# Nanobody substitutions at the surface of a Flavobacterium RNA methyltransferase

The target is an RNA methyltransferase from Flavobacterium, possibly a single domain of it.

Target sequence: MPFDENNAQRIRTFLQHKEADFFEKKMFGGLVFMVDEKLCCGTRIDKKVGENLLLCRIDDKTYAEALERDDILPMPNAERPMKNYIFITENGWKRNQDLEFWLQKCLDFNPQAKSSKKK

Starting nanobody, numbered sequentially along the chain: QVQLQESGGGLVQAGGSLRLSCAASGRTDDIVIMGWFRQAPGTEREFVAAIFPSDGGTYYADSVKGRFTISIDKAKNTVYLQMNSLKPEDTAVYYCAAKVYYRLAGAKVYWGQGTQVTVSS

In silico complex, binder last:
């Protein structure tokens, strides 16, 4: 399974509660949530370890702070460094408080995010 | 279960260069990112540069871009930070960090002891 539907529903419920204008799309081997036509967040199951990951698109300040924290993985991309993308490992978002913290960071950054050109 | 040993710090004049090294030992097979942070007195620790061993991808803080280069020797599990065109503002303790990813343990950060870099005018 590329993602867990229960975890996808947790994200969906938060975005619905915030009244975000979003749609869902399969990307990065999982499910992403496009808010205002821009990638905002997502989830997937890591193929190597089988762990549920939360994908977050966040501002530069939050990205820099997150690199030194446990439970955070920067998204590697040798062709274009993805300094605004992180994965949160399962322990870092299993509590609803932690999920909501990260999803709110994603929503806060989203107006600044560059539009996705992939259709 | 990863130990990091930094070396190469010291005193250098503005405009000069230094090369920092960070050798990783222990259970190094699952290191997913290595990098450098720095902290000057009275400030918060800040990100400097990082490298992904898997594909060689690199990141830099805006303040060091174009002047610092991070590289890795995977055979030695050693990361280097080449620092050129040093400024007094680069004065700090530089810390090596390694992030390790395990199933059920999540991502863990291991830190070195730090090495002092002092840039005099």
């Amino acid at each position: 399974m590329p993602f867990d539907e229960n975890n996808a529903q947790r994200i969906r419920t938060f975005l619905q509660h915030k009244e975000a204008d979003f749609f869902e799309k399969k990307m990065f081997g999982g499910l992403v949530f496009m808010v205002d036509e821009k990638l905002c967040c997502g989830t997937r199951i890591d193929k190597k370890v089988g762990e549920n990951l939360l994908l977050c698109r966040i501002d530069d300040k939050t990205y820099a702070e997150a690199l030194e924290r446990d439970d955070i993985l920067p998204m590697p991309n040798a062709e274009r460094p993805m300094k605004n993308y992180i994965f949160i490992t399962e322990n870092g978002w299993k509590r609803n408080q932690d999920l909501e913290f990260w999803l709110q960071k994603c929503l806060d950054f989203n107006p600044q995010a560059k539009s996705s050109k992939k259709k | 279960q990863v130990q990091l040993q930094e070396s190469g710090g010291g005193l250098v004049q503005a405009g000069g260069s230094l090369r920092l090294s960070c050798a990783a030992s222990g259970r190094t097979d699952d290191i997913v990112i290595m990098g450098w942070f720095r902290q000057a007195p009275g400030t918060e620790r800040e990100f400097v540069a990082a490298i992904f061993p898997s594909d060689g991808g690199t990141y830099y803080a805006d303040s060091v871009k174009g002047r610092f280069t991070i590289s890795i020797d995977k055979a030695k599990n050693t990361v280097y930070l080449q620092m050129n065109s040093l400024k007094p503002e680069d004065t700090a303790v530089y810390y090596c960090a390694a992030k390790v990813y395990y199933r059920l343990a999540g991502a863990k950060v291991y830190w070195g002891q730090g090495t002092q870099v002092t840039v005099s005018s």

All structures and rankings here come from computational prediction, and none reflects a measured affinity.

## CDR3 and its neighbouring loops

Step 1 changes binder Tyr101 to Leu and ranks lower than the starting design. The CDR3 tyrosine hydrogen-bonds to target Glu51 and packs against Leu73 and Thr89. Leucine has no hydroxyl for that bond, which may matter in this background, but the variant has no reliable pose to confirm it. The starting sequence remains the working design.

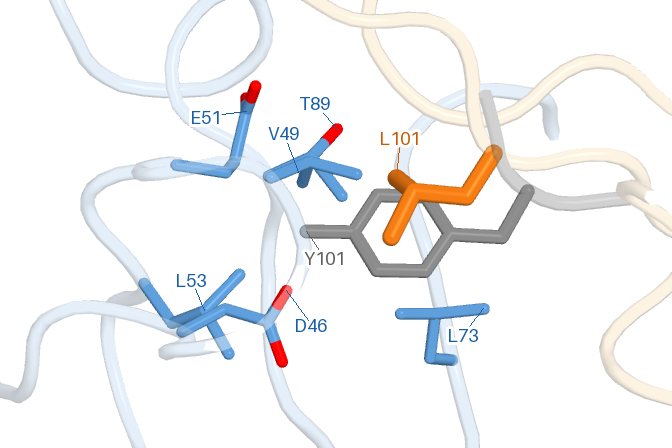
Tyr101 to Leu near target Glu51, Leu73 and Thr89, with the old side chain gray, the new one orange and target residues blue. Throughout, dashed lines are the polar contacts of just the one model drawn; the text goes by what most predictions agree on, which may be fewer bonds.

Step 2 combines Phe52 to Tyr, Tyr101 to Leu and Tyr102 to Arg, and the rank is essentially unchanged. In CDR2, Tyr52 adds a hydrogen bond to the backbone of target Pro74 but loses the contact with Met75. Leu101 rests against target Val49, Glu51 and Thr89 without a hydrogen bond, while Arg102 only grazes Glu51. Gains and losses may cancel, and none of these substitutions is kept.

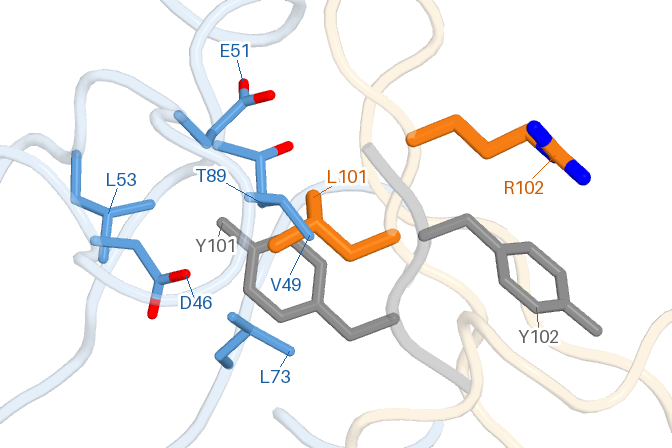
Tyr101 to Leu and Tyr102 to Arg, with target Val49, Glu51, Leu73 and Thr89.

In step 3, Tyr102 to Lys has a negative predicted effect and is dropped. This CDR3 tyrosine has no steady contact with the target, and the variant cannot be placed with confidence, so contacts do not explain the result.

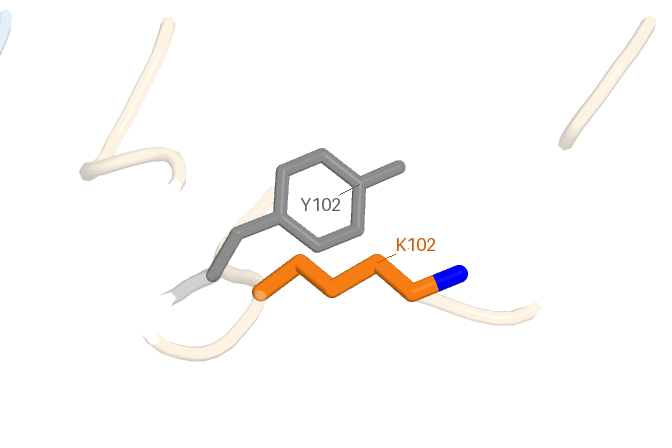
Tyr102 to Lys, with no target residue close enough to draw.

Step 4 makes Val32 to Leu, Tyr101 to Phe and Val109 to Ser, and ranks far lower. Val32 of CDR1 only brushes target Leu73, whereas Val109 of CDR3 packs against Glu68 and Arg69 and bonds through its backbone to Asp70. Serine offers less packing surface, and Phe101 lacks the hydroxyl that reaches target Glu51. Either could contribute, but no dependable pose emerges. The set is discarded.

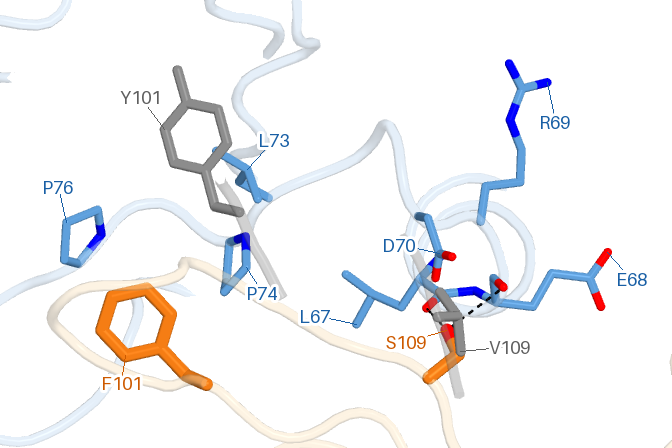
Val109 to Ser and Tyr101 to Phe, with target Leu67 to Asp70, Leu73, Pro74 and Pro76.

Step 5, with Thr58 to Val, Arg103 to Ile and Val109 to Leu, also ranks far below the working design. Thr58 of CDR2 lies at the edge of contact with target Pro81, and Arg103 of CDR3 packs against Val49. Isoleucine removes a long, charged side chain, and Leu109 may fit poorly beside target Glu68 and Arg69. The pose is too uncertain to separate these possibilities, and nothing is retained.

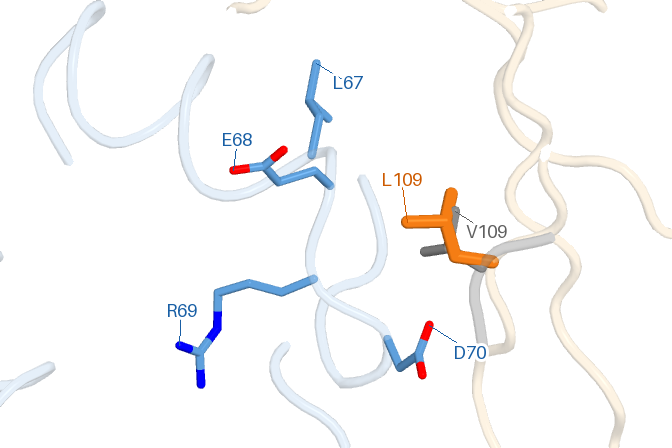
Val109 to Leu beside target Leu67, Glu68, Arg69 and Asp70.

## CDR2 and the tip of CDR3

Step 6 changes Tyr59 to Ile and ranks higher. The CDR2 tyrosine packs against target Tyr63 and Lys83; isoleucine keeps the contact with Tyr63 and exchanges Lys83 for Pro81. A compact aliphatic side chain plausibly fits these two rings better. Ile59 enters the working design.

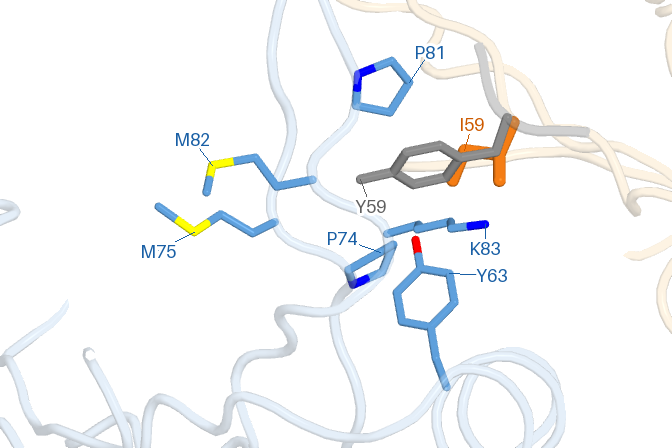
Tyr59 to Ile among target Tyr63, Pro81 and Lys83.

Step 7 introduces Gly57 to Asn, Tyr101 to Leu and Leu104 to Gly, and the predicted effect is positive. Leu104 has no steady target contact, but Gly104 forms a backbone-to-backbone hydrogen bond with target Val49. Binder Arg103 now bonds to the backbone of target Lys47 and Lys48, suggesting that glycine lets CDR3 settle closer to this loop.

Leu101 packs against target Val49 and Leu73 and gives up the hydrogen bond to Glu51, which is therefore dispensable here. Asn57 lightly touches target Asn77 and Ala78. No single substitution can take the credit, and all three are carried forward.

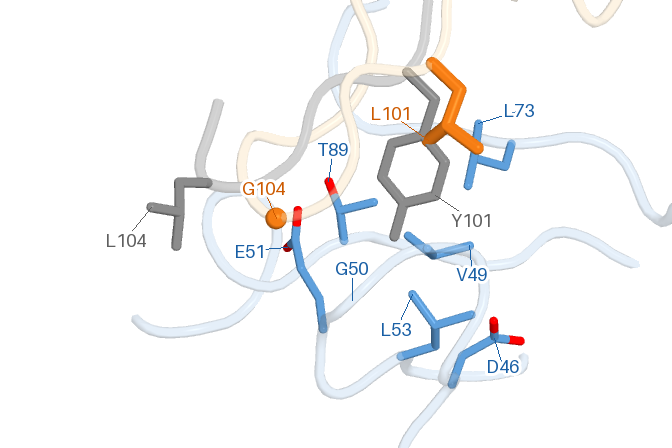
Tyr101 to Leu and Leu104 to Gly, with target Val49, Glu51, Leu73 and Thr89.

In step 8, Pro53 to Val leaves the rank about level and is not adopted. Neither side chain at this CDR2 position contacts the target steadily. Elsewhere, binder Ile59 packs against target Pro81, and binder Glu44 approaches the like charge of target Glu65.

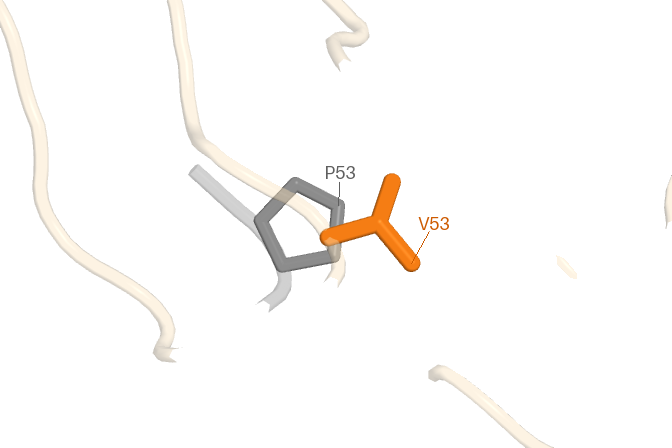
Pro53 to Val, with no target residue within drawing range.

Step 9 combines Ile59 to Trp, Arg103 to Leu and Gly104 to Ala, with a strongly negative predicted effect. Tryptophan is much larger than the isoleucine resting on target Tyr63. The other substitutions alter the residues that bond to the target backbone from Lys47 to Val49. Crowding or a changed loop shape is plausible, although no trustworthy pose is available. The working design stands.

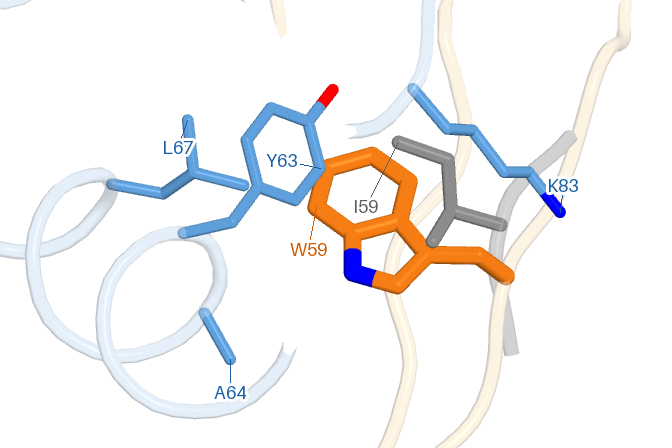
Ile59 to Trp near target Tyr63, Ala64, Leu67 and Lys83.

## CDR3 along the target's Val49 and Asp70 loops

Step 10 makes Gly104 to Ile, Ala107 to Tyr and Val109 to Lys; the variant ranks far lower and is set aside. The original residues hydrogen-bond through their backbones to target Val49, Asp71 and Asp70, respectively. Larger side chains may prevent such a close approach, even though lysine would seem to complement the acidic residues nearby. This remains an inference, since the placement is unresolved.

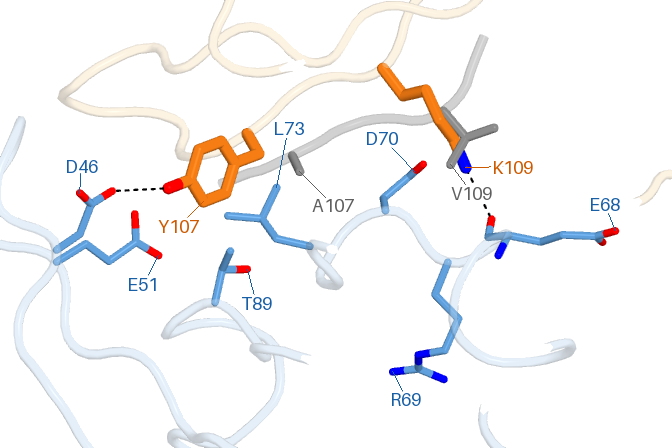
Ala107 to Tyr and Val109 to Lys, with target Glu68, Arg69, Asp70, Leu73 and Thr89.

Step 11, comprising Phe52 to Gln, Leu101 to Ala and Arg103 to Lys, ranks lower. Gln52 still packs against target Pro74, and Ala101 keeps Leu73 but no longer reaches Val49. Lys103 touches target Gly50 and loses the arginine's bonds to the Lys47 and Lys48 backbone. Preserving the charge does not preserve these contacts, and a looser hold on the loop may explain the decline. The set is not kept.

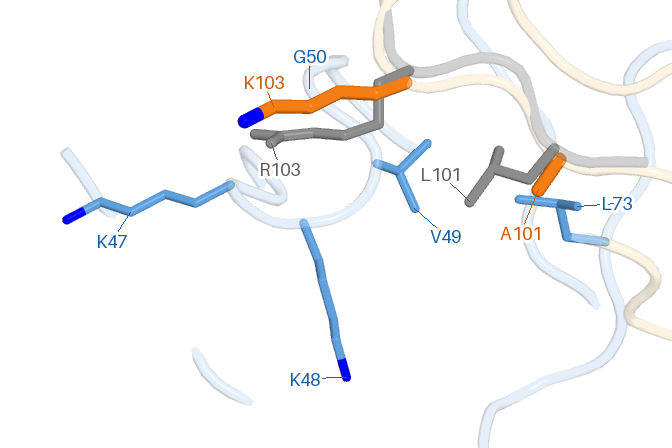
Arg103 to Lys and Leu101 to Ala, with target Lys47 to Gly50 and Leu73.

Step 12 changes Lys99 to Asp, Gly104 to Ser and Lys108 to Tyr, and the predicted effect is sharply negative. Lys99 donates hydrogen bonds to the backbone of target Leu67, Arg69 and Ile72, a role that the short, acidic aspartate cannot fill. Tyr108 removes a positive charge beside target Asp70, and Ser104 replaces the flexible glycine at Val49. Losing Lys99 is a likely cause, but it is not isolated and no reliable pose results. All three are dropped.

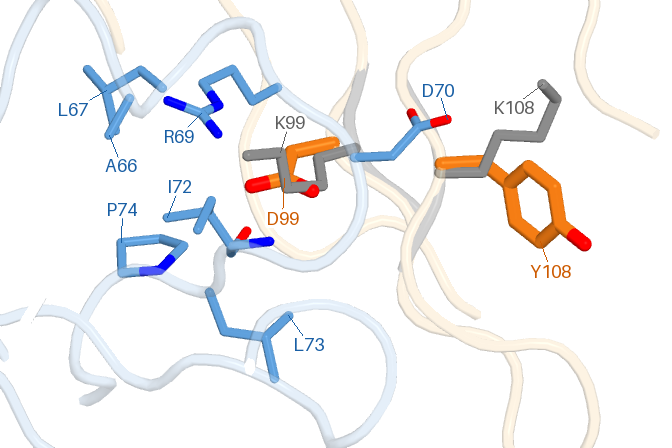
Lys99 to Asp and Lys108 to Tyr, laid onto the earlier pose near target Leu67, Arg69, Asp70 and Ile72.

## CDR2 and CDR3 around the target's Pro74 segment

In step 13, Thr58 to Ala makes no clear difference to the rank. Threonine only skims target Lys83 and alanine has no steady contact, so this side chain appears to contribute little in the current pose. The working design keeps Thr58.

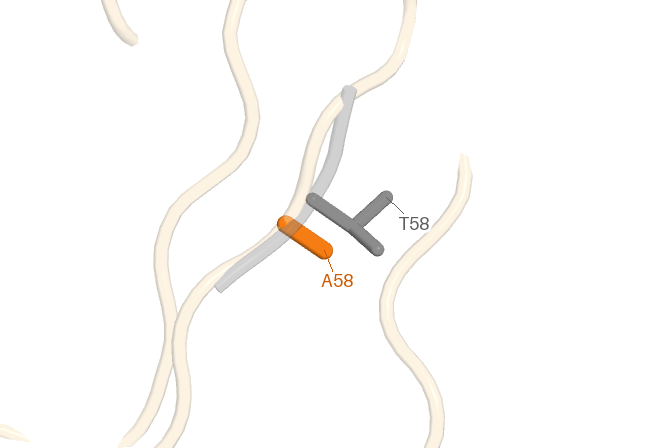
Thr58 to Ala, with no target residue near enough to show.

Step 14 brings together Phe52 to Val, Arg103 to Glu and Gly104 to Met, and ranks much lower. Valine offers less surface to target Pro74. Glutamate cannot donate arginine's hydrogen bonds to the target backbone at Lys47 and Lys48, and methionine adds bulk beside Val49. With no confident placement, the individual effects are unknown. The variant is discarded.

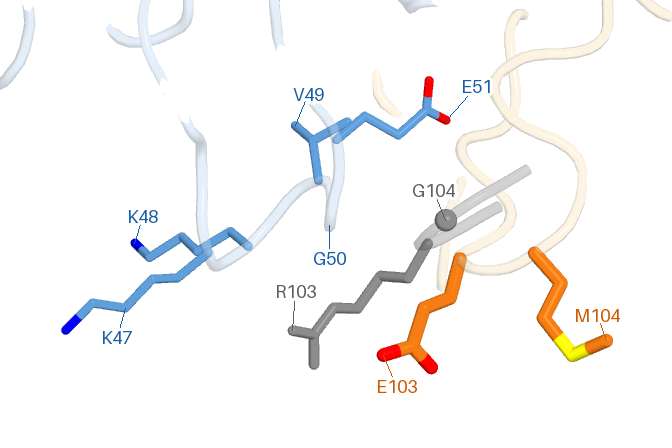
Arg103 to Glu and Gly104 to Met, laid onto the earlier pose beside target Lys47 to Glu51.

Step 15 makes Ile33 to Thr, Phe52 to Tyr and Thr58 to Ala, and ranks higher. The pose shifts. Phe52 packs against target Pro74, whereas Tyr52 hydrogen-bonds to its backbone and packs against Pro76. Ala58 gains a backbone-to-backbone bond with target Asn77, and Thr33 in CDR1, like the isoleucine before it, makes only glancing contact.

Binder Asp55 gains a salt bridge with target Lys48, Asn57 meets Pro76, and Val32 packs against Leu73. These gains appear to outweigh the loss of Ile59's contact with target Tyr63 and Arg103's bonds to Lys47 and Lys48. Ala58 alone is neutral, and Tyr52 appears earlier in a neutral set, so the benefit may depend on the combination. All three join the working design.

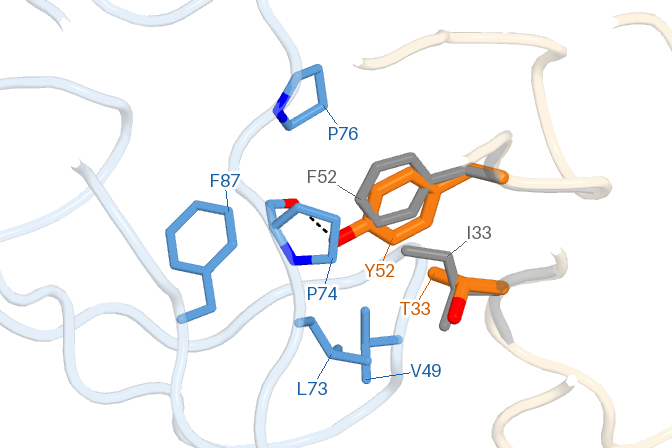
Phe52 to Tyr and Ile33 to Thr near target Leu73, Pro74 and Pro76, with the old binder laid onto the new pose.

Step 16 combines Asp55 to Trp, Ala58 to Phe and Ala105 to Ser, with a large negative predicted effect. Trp55 packs against target Asn77 but forfeits the salt bridge with Lys48, and Phe58 loses the backbone bond to Asn77. In CDR3, the backbone bond from position 105 moves from target Asn91 to Glu51. The added aromatic surface apparently fails to replace the lost polar contacts, and the set is dropped.

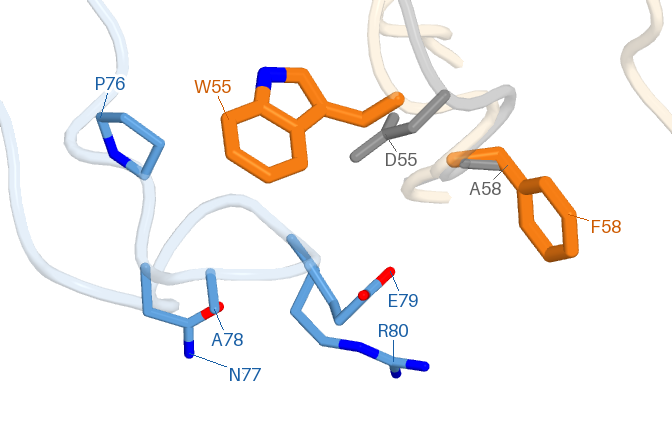
Asp55 to Trp and Ala58 to Phe beside target Pro76 to Arg80, with the old binder laid onto the new pose.

Step 17, with Ser54 to Gln, Asp55 to Gln and Ile59 to Trp, ranks far lower. Gln54 loses serine's faint contact with target Lys48, and neutral Gln55 gives up the salt bridge, merely brushing Glu79. Trp59 makes no steady contact, whereas isoleucine packs against target Pro74 and Pro76. The pose shifts, and framework Phe37 and Phe47 leave target Leu67. New CDR3 bonds to target Lys47, Val49 and Glu51 do not seem to compensate, and the working design is unchanged.

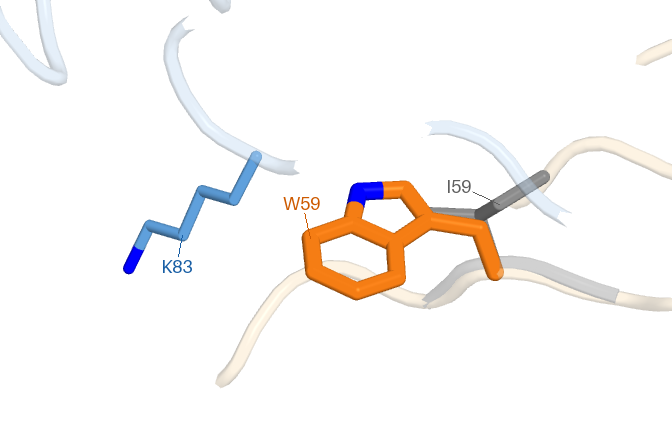
Ile59 to Trp near target Lys83, with the old binder laid onto the new pose.

Step 18 makes Tyr52 to Asn, Gly104 to Ala and Gly106 to Asn, and the predicted effect is strongly negative. Asparagine lacks the reach and ring with which Tyr52 engages target Pro74 and Pro76. The glycines only graze the target around Asn91, but may permit a CDR3 shape that other residues disfavor. No dependable pose tests either idea, and the set is not adopted.

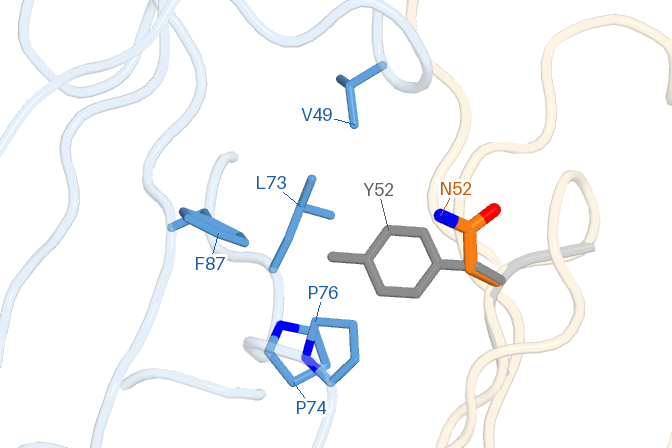
Tyr52 to Asn, laid onto the earlier pose near target Leu73, Pro74 and Pro76.

## The interface as a whole

The design from step 15 is the best overall, ranking far higher than the start with a confidently predicted interface. It carries Ile33 to Thr, Phe52 to Tyr, Gly57 to Asn, Thr58 to Ala, Tyr59 to Ile, Tyr101 to Leu and Leu104 to Gly.

Final sequence: QVQLQESGGGLVQAGGSLRLSCAASGRTDDIVTMGWFRQAPGTEREFVAAIYPSDGNAIYADSVKGRFTISIDKAKNTVYLQMNSLKPEDTAVYYCAAKVLYRGAGAKVYWGQGTQVTVSS

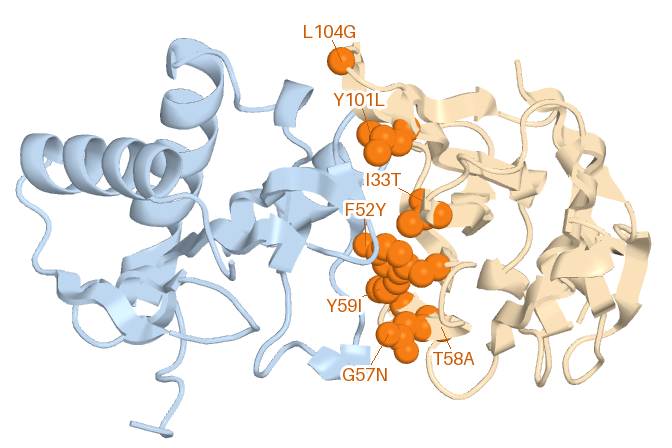
The final complex, with the target pale blue, the binder pale orange and side chains that differ from the start as orange spheres.

The predictions favor a binder that engages the target's exposed backbone from Leu67 to Asn77. In CDR3, Lys99 supplies a long, positive hydrogen-bond donor, the small Ala107 and Val109 bond through their backbones to target Asp71 and Asp70, and Lys108 pairs with Asp70. In the framework, aromatic Phe37, Phe47 and Trp111 cover target Leu67 and Glu68, while Arg45 and Asp62 form salt bridges with target Glu68 and Lys83. These framework residues are never varied, so their value is inferred from contacts alone.

In CDR2, the predictions favor tyrosine at 52 and a compact hydrophobic residue at 59 against target Pro74 and Pro76, a small residue at 58 beside Asn77, and an acidic residue at 55 facing Lys48. Only Ile59 shows its benefit as a lone substitution. At binder position 101, leucine suffices when accompanied by Asn57 and Gly104.

The predictions disfavor combinations that replace Gly104 or Arg103, remove the charge of Lys99 or Asp55, alter Val109, or put large aromatics at 58, 59 or 107. Because these substitutions occur only in groups, they mark risks without fixing the cost of each one.